# Shaping a minibinder against a VOC domain-containing protein

The target is a VOC domain-containing protein, and the sequence used here may be just one domain of it. The site consists of strands and neighboring loops that mix hydrophobic and charged side chains with exposed backbone.

Target sequence: MQFRVARHTNQINEIRDFYIKVLNFEILGEFKNHNGYDGIFIGKTDLSWHLEFTTTHENINHHFDEDDCLVFYPTTQQEYDEIIERLELHQIKPIKSKNPYWNENGISFLDPDGFVVIVSPLRIK

Starting binder, 65 residues: QTLREYLDEASVEGPVPAQKILIKARKRVKLTEREEQLMSALTVAVADGDRAEARRVAAELKAEQ

Modelled complex:
Amino acid sequence: MQFRVARHTNQINEIRDFYIKVLNFEILGEFKNHNGYDGIFIGKTDLSWHLEFTTTHENINHHFDEDDCLVFYPTTQQEYDEIIERLELHQIKPIKSKNPYWNENGISFLDPDGFVVIVSPLRIK
Amino acid sequence: QTLREYLDEASVEGPVPAQKILIKARKRVKLTEREEQLMSALTVAVADGDRAEARRVAAELKAEQ
Repeated sequence: MQFRVARHTNQINEIRDFYIKVLNFEILGEFKNHNGYDGIFIGKTDLSWHLEFTTTHENINHHFDEDDCLVFYPTTQQEYDEIIERLELHQIKPIKSKNPYWNENGISFLDPDGFVVIVSPLRIK
Repeated sequence: QTLREYLDEASVEGPVPAQKILIKARKRVKLTEREEQLMSALTVAVADGDRAEARRVAAELKAEQ
């Protein structure tokens, strides 16, 4: 099964830069004014899933619950450590998760829209 | 390399390599407003796995050349 997560953003350039620079994702596609939406597809080409971010001319007031999150599972210690180093390099400070499970099993931080992103070492071989 | 040459290359490589070729084309070729619309529609069709729409849009884009 193929899978996509799609989200609106008011800050498409900042969102793009975050997922590339912190998580080492690739742009899989871009579109402009497709039925009034600009957007990107972002992820990695060998995965069965990707993210989509779209933007419009309007600023939308987004509300996220503290329990709404994306969880990414690096498969090597090196990949995990590099993400942590990139968080520091880009001055992105870890936060406490509301769910205590993630304080023990990952590192939580915010993307530029204030959406929770978690990186978990639990699948490192 | 011309836009037509990128589109021909993308059509041979299959869907996943096609995305990378289209990204490269966008960086290397100055698109008119019409070409931008068609490239955007092609990008969405490829991302959705809509092969019939991707072929239709690519043919229209090539005809614009």

All structures and binding effects here are model predictions, and experiments might show something different.

At the start, binder helix 2 lies against target Ile27 through Glu30 and Thr45. Helix 3 covers target Phe31 and Phe41 and reaches Arg4, Lys32 and His34. Every mutation is in the binder, and each candidate is compared with the working design, the best so far.

## Helix 3 and the aromatic patch

What does p.Lys20Arg + p.Ala47Leu do? The pair is predicted to be tolerated, with no real gain, and is not kept. On helix 2, Arg20 hydrogen-bonds to target Thr45, which lysine only grazed. On helix 3, Leu47 repeats alanine's contact with target Phe41 and its backbone hydrogen bond to target Arg4. Binder Arg26 loses its bond to the target Glu30 backbone, perhaps cancelling the new one.

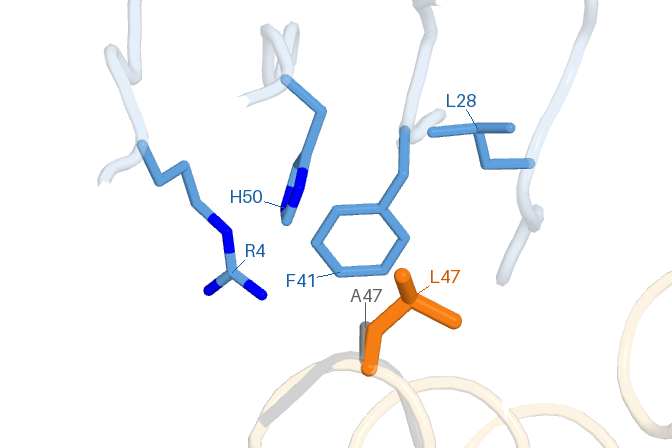
The p.Ala47Leu mutation near target Arg4, Leu28, Phe41 and His50, with the old side chain gray, the new one orange and target residues blue. Throughout, dashed lines are the polar contacts of just the one model drawn; the text follows the consensus of the predictions, so the two can differ.

How does p.Ser40His + p.Thr43Phe fare? It comes out far behind in the prediction. Binder Ser40 normally rests on target Phe31 and hydrogen-bonds to the Lys32 backbone. Binder Thr43 lies against target Gly29, Glu30 and Phe41, bonding to the Glu30 backbone. The candidate cannot be placed reliably, which suggests too little room for rings this close to the target's main chain.

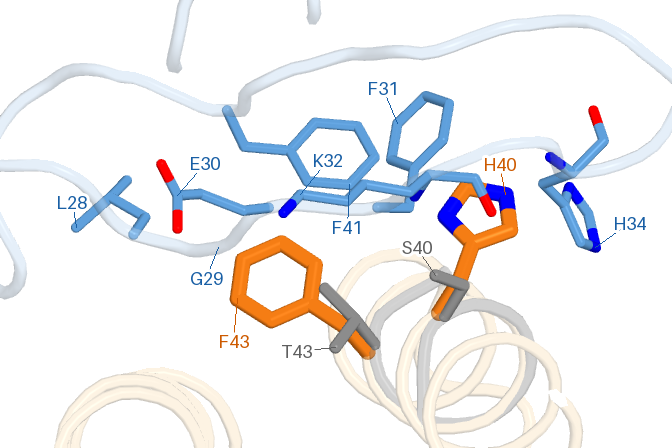
The p.Ser40His + p.Thr43Phe candidate laid onto the working design's pose, near target Glu30, Phe31, Lys32 and Phe41.

What about p.Ser40Tyr + p.Val44Trp? This pair is predicted to be severely damaging. Binder Val44 sits against target Phe31 and His34, a helical turn from Ser40. With both enlarged, no dependable binding arrangement emerges. Crowding is plausible, though neither mutation can be singled out.

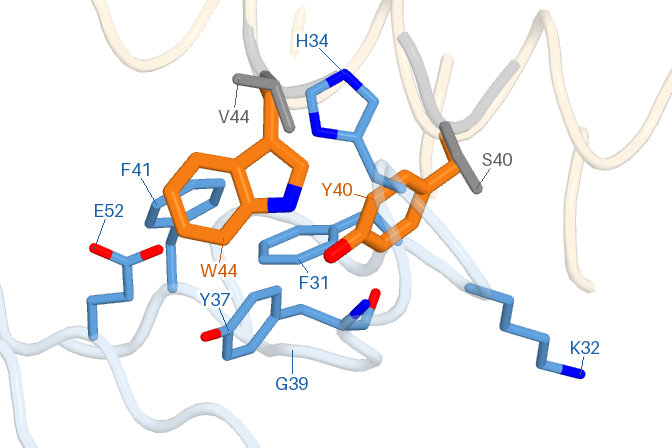
The p.Ser40Tyr + p.Val44Trp candidate laid onto the working design's pose, near target Phe31, Lys32, His34 and Phe41.

What follows from p.Thr43Lys alone? The modelled interface deteriorates sharply, leaving the binder's position uncertain. Threonine's short side chain combines packing with a bond to the target Glu30 backbone, and a long, charged lysine probably cannot settle into the same space.

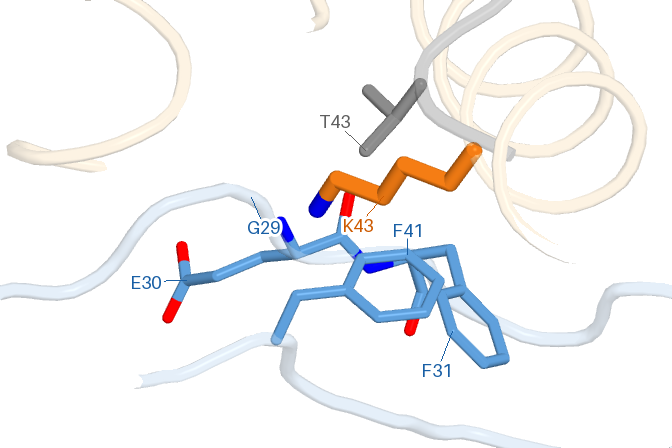
The p.Thr43Lys candidate laid onto the working design's pose, near target Gly29, Glu30, Phe31 and Phe41.

Where does p.Gln37Asp + p.Ser40Leu land? Far behind in the prediction, with no trustworthy placement. Binder Gln37 only brushes target Lys32 and Asn33, so the loss of the small Ser40 hydroxyl seems the likelier cause, although this pair does not isolate it.

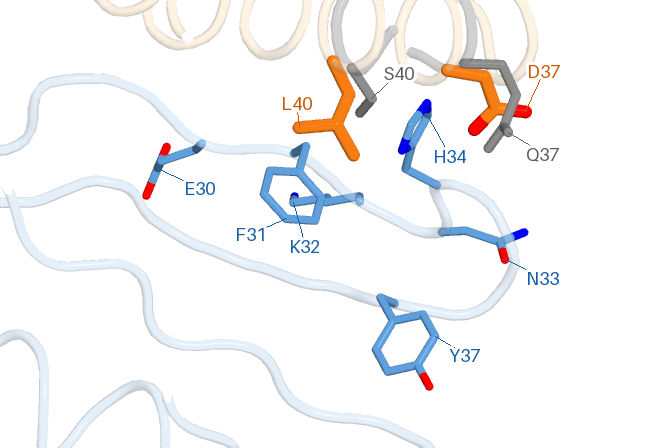
The p.Gln37Asp + p.Ser40Leu candidate laid onto the working design's pose, near target Phe31, Lys32 and Asn33.

What is the effect of p.Ala47Met? The modelled interface improves, and this becomes the working design. Met47 retains the backbone bond to target Arg4 and extends alanine's contact with target Phe41 to Leu28 and His50. Its flexible, nonpolar chain apparently fills this surface well enough to outweigh the contacts helix 2 loses with target Ile27, Leu28 and Thr45.

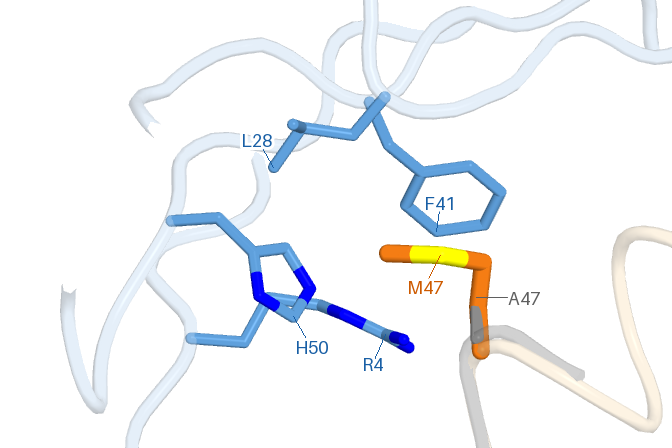
The p.Ala47Met mutation beside target Arg4, Leu28, Phe41 and His50.

With Met47 in place, how does p.Val44Tyr compare? It comes out about level in the prediction and is not adopted. Tyrosine keeps valine's contacts with target Phe31 and His34, reaches Phe41 and hydrogen-bonds to Glu52. The contacts do not explain why these additions bring no benefit.

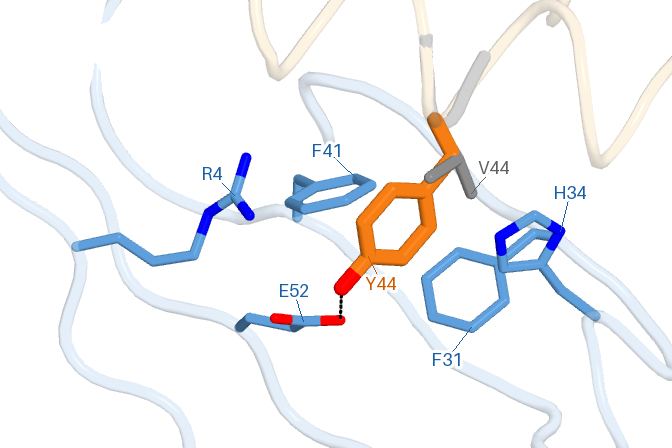
The p.Val44Tyr mutation among target Phe31, His34, Phe41 and Glu52.

## Helix 2 along the target strand

What happens with p.Ile23Leu + p.Arg26Gln? The pair is predicted to diminish binding. Binder Ile23 touches target Leu28, while binder Arg26 lies against target Glu30 and bonds to its backbone. Neither replacement holds a lasting contact, so helix 2 appears to give up support for nothing in return.

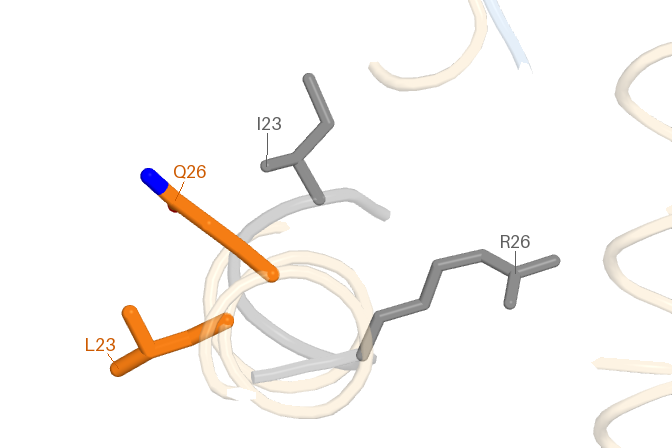
The p.Ile23Leu + p.Arg26Gln mutations, with the old binder laid onto the new pose and no target residue close enough to draw.

And p.Gln19Ser + p.Arg26Gln? This candidate comes out far ahead in the prediction, and both mutations are carried forward. Where Gln19 only skimmed target Leu28, Ser19 hydrogen-bonds to its backbone. Binder Val16 now meets target Leu28 and Thr45, and binder Lys20 bonds to Thr45. Gln26 again lacks arginine's hold on target Glu30, and helix 3 sheds some packing. A small serine may let helix 2 sit closer, but neither mutation is tested alone.

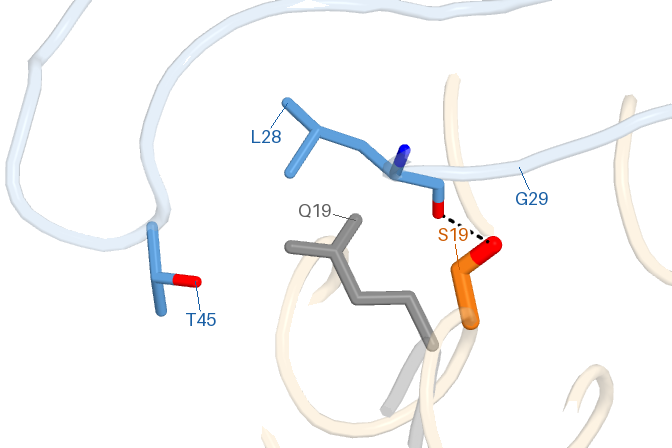
The p.Gln19Ser mutation beside target Leu28, Gly29 and Thr45.

## Helix 3 from target Phe31 to Arg4

How does p.Val44Tyr fare in this working design? Here it is predicted to be highly damaging. Valine's contacts with target Phe31 and His34 give way to a complex that cannot be modelled with confidence. The same mutation was tolerated before the helix 2 changes, so the room at position 44 may depend on how the whole binder sits.

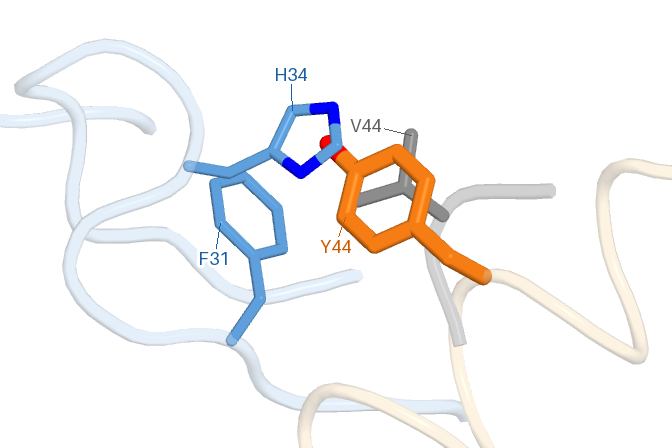
The p.Val44Tyr mutation near target Phe31 and His34.

What does p.Met47Asp bring? The modelled interface deteriorates greatly. Asp47 forms a salt bridge with target Arg4, hydrogen-bonds to His50 and still touches Phe41. However, methionine's backbone bond to Arg4 and packing against His50 disappear, and helix 2 loses contacts with target Leu28 and Thr45. Stripping water from a carboxylate may cost more than its new partners repay.

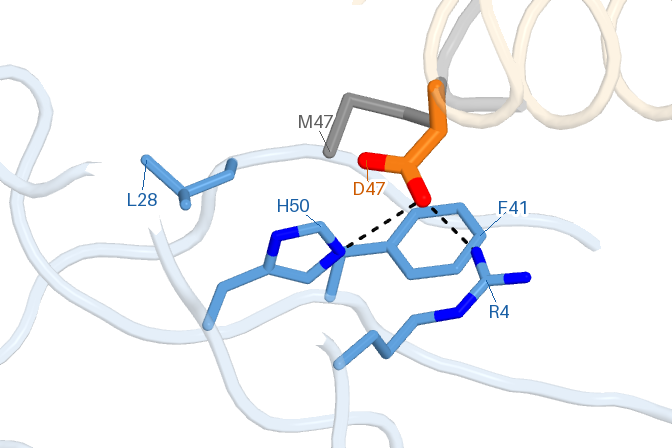
The p.Met47Asp mutation beside target Arg4, Leu28, Phe41 and His50.

What about p.Met47Tyr? It falls far behind in the prediction. Tyrosine preserves methionine's contacts, touches target Leu28 and bonds to its backbone, while binder Val16 loses Leu28. The rigid ring might displace helix 2, but the contacts alone do not account for so large a drop.

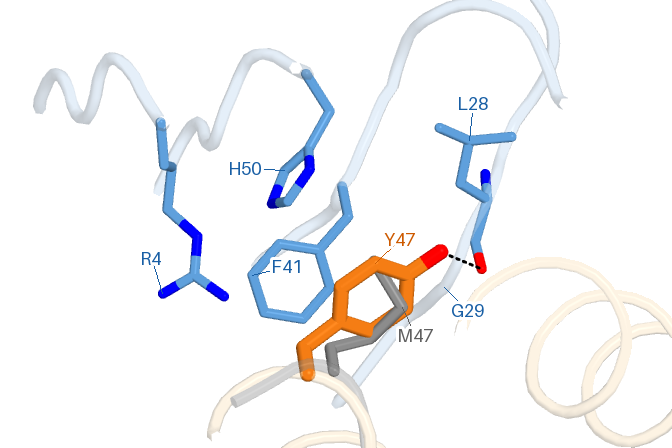
The p.Met47Tyr mutation among target Arg4, Leu28, Gly29, Phe41 and His50.

How does p.Ser40Gln compare? It is predicted to diminish binding greatly. Glutamine still meets target Phe31 and bonds to the Lys32 backbone, but binder Gln37 loses a hydrogen bond to the target Asn33 backbone. Making serine's bond with a longer side chain may push the helix away from this loop.

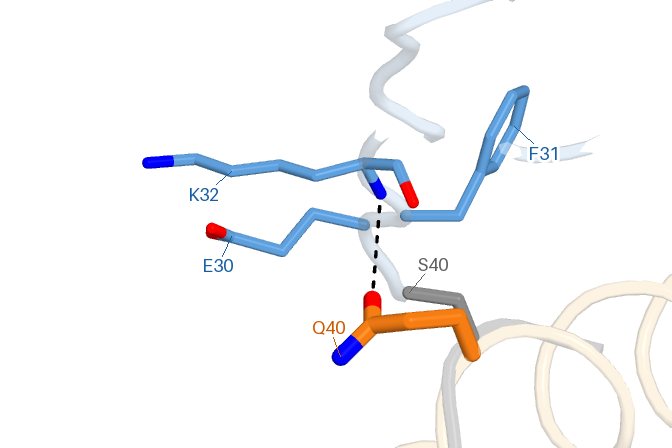
The p.Ser40Gln mutation beside target Glu30, Phe31 and Lys32.

What results from p.Thr43Ile + p.Asp48Tyr? The modelled interface deteriorates. Ile43 keeps threonine's contact with target Gly29 and adds Glu30. Tyr48 lies against target Arg4, Phe41 and Glu52 and hydrogen-bonds to Glu52, but aspartate's salt bridge to Arg4 is gone. That charge pair may be worth more than the added packing, though either mutation could be responsible.

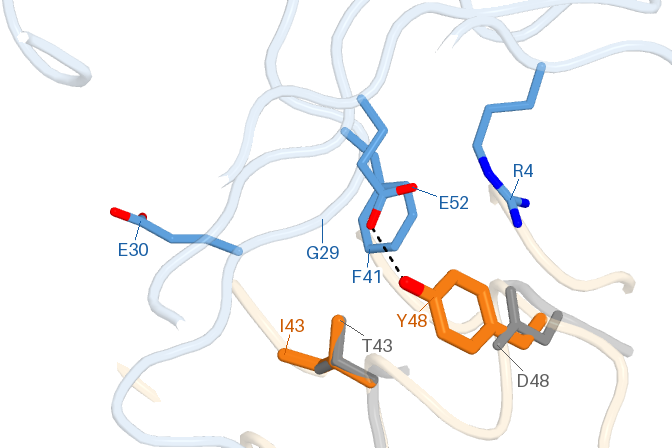
The p.Thr43Ile + p.Asp48Tyr mutations near target Arg4, Gly29, Glu30, Phe41 and Glu52.

## Both helices along target Leu28 to Lys32

What does p.Ile23Asn do? It is predicted to be advantageous and joins the working design. Isoleucine's packing against target Ile27, Leu28 and Gly29 is exchanged for a hydrogen bond to target Glu30. Binder Gln26 also bonds to that glutamate's backbone, and binder Lys27 forms a salt bridge with it. A polar network seems to suit this spot better than a hydrophobic contact.

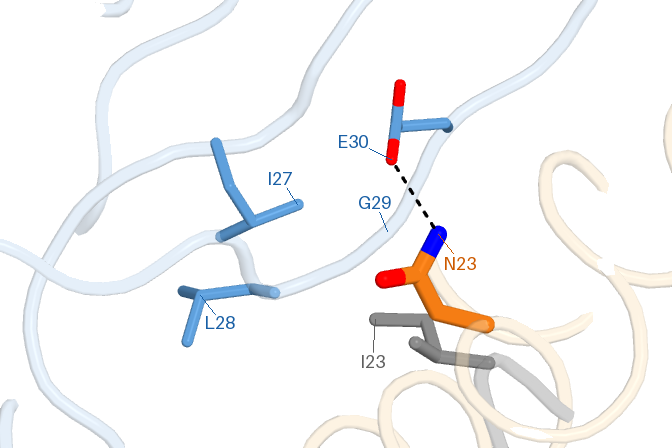
The p.Ile23Asn mutation beside target Ile27, Leu28, Gly29 and Glu30.

With Asn23 present, where does p.Ser40Tyr + p.Val44Trp land? Once more, far behind in the prediction. Tyr40 touches target Phe31 and Lys32 without serine's backbone bond, and Trp44 adds target Phe41 to valine's contacts. Binder Asn23 and Gln26 lose their bonds to target Glu30, suggesting that bulk on helix 3 disturbs helix 2.

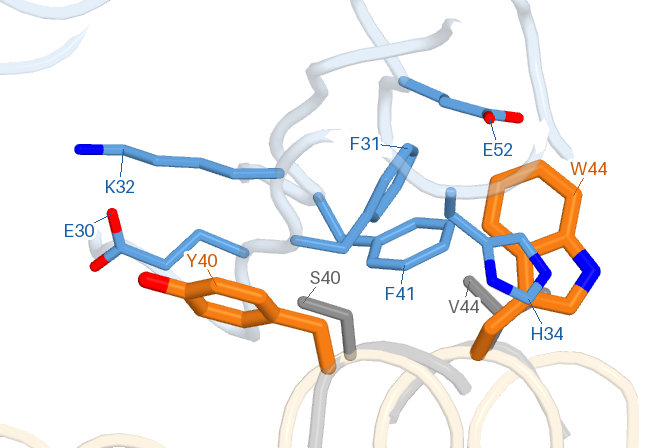
The p.Ser40Tyr + p.Val44Trp mutations near target Glu30, Phe31, Lys32, His34 and Phe41.

How does p.Val16Met + p.Ser19Leu fare? The pair is predicted to be very damaging. Met16 keeps target Thr45 but loses Leu28, and Leu19 has no hydroxyl to bond with the Leu28 backbone. Binder Lys20 also lets go of target Glu26, Leu28 and Thr45. Despite gains elsewhere, the larger side chains probably unseat this end of helix 2.

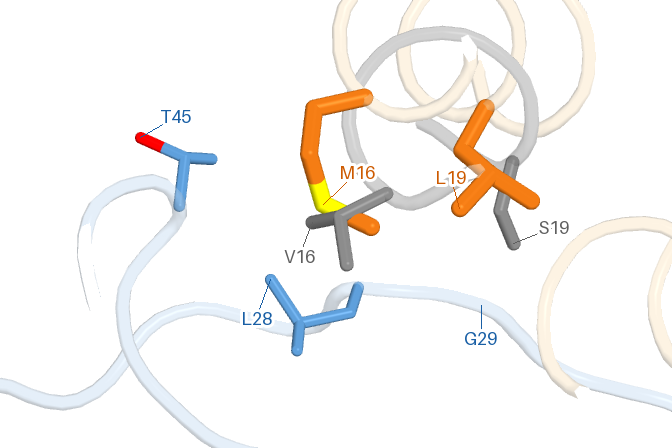
The p.Val16Met + p.Ser19Leu mutations beside target Leu28, Gly29 and Thr45.

What follows from p.Ser40Arg? The modelled interface deteriorates severely. Arginine retains the contact with target Phe31 and the bond to the Lys32 backbone. Yet binder Thr43 comes away from target Gly29 and Phe41, and binder Gln26 loses its bond to target Glu30. As with glutamine, the extra length appears to cost contacts elsewhere.

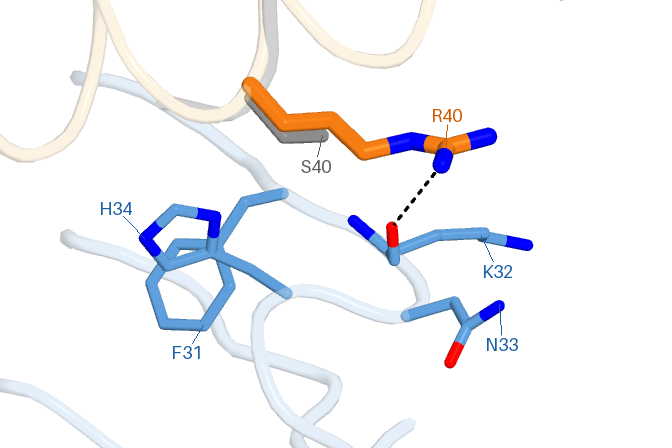
The p.Ser40Arg mutation near target Phe31, Lys32, Asn33 and His34.

What is the effect of p.Ser19Thr? It is predicted to diminish binding sharply. Threonine has a hydroxyl, yet it loses serine's bond to target Leu28 and finds no stable partner. The binder shifts, gaining helix 3 contacts with target Glu30 and Lys32, while its Val16 leaves target Leu28 and Thr45 and its Lys20 loses a salt bridge to target Glu26. Even an added methyl group seems too much here.

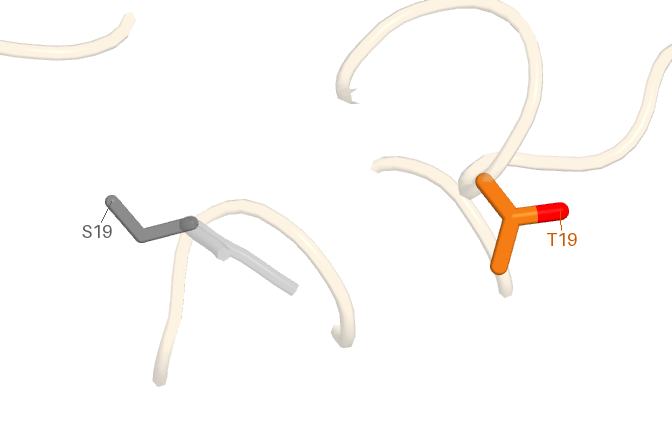
The p.Ser19Thr mutation, with the old binder laid onto the new pose and no target residue close enough to draw.

## The whole interface

The best design carries p.Gln19Ser + p.Ile23Asn + p.Arg26Gln + p.Ala47Met. It comes out far ahead of the start in the prediction, with a confidently modelled interface.

Final sequence: QTLREYLDEASVEGPVPASKILNKAQKRVKLTEREEQLMSALTVAVMDGDRAEARRVAAELKAEQ

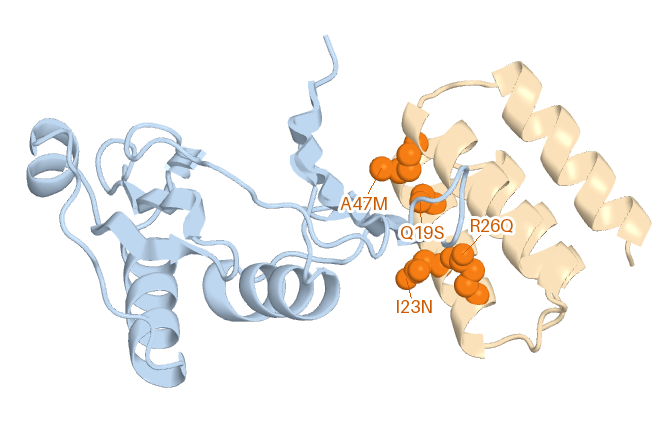
The final complex, with the target pale blue, the binder pale orange and side chains that differ from the start as orange spheres.

The predictions favor small polar side chains where the binder approaches the target's backbone: Ser19 at target Leu28 and Ser40 at target Lys32. On helix 2, Val16 and Lys20 support this fit at target Leu28 and Thr45, while polar Asn23 and Gln26 and positively charged Lys27 gather around target Glu30.

On helix 3, they favor compact Thr43 over target Gly29 and Phe41, and Val44 over target Phe31 and His34. Position 47 does best with flexible, nonpolar methionine against target Phe41 and His50, next to an acidic Asp48 paired with target Arg4.

They argue against anything larger than serine at binder positions 19 and 40, lysine at 43, and aspartate or tyrosine at 47. Aromatic rings at 44 are neutral at best. On this target, a new contact is most promising when it leaves both helices well seated.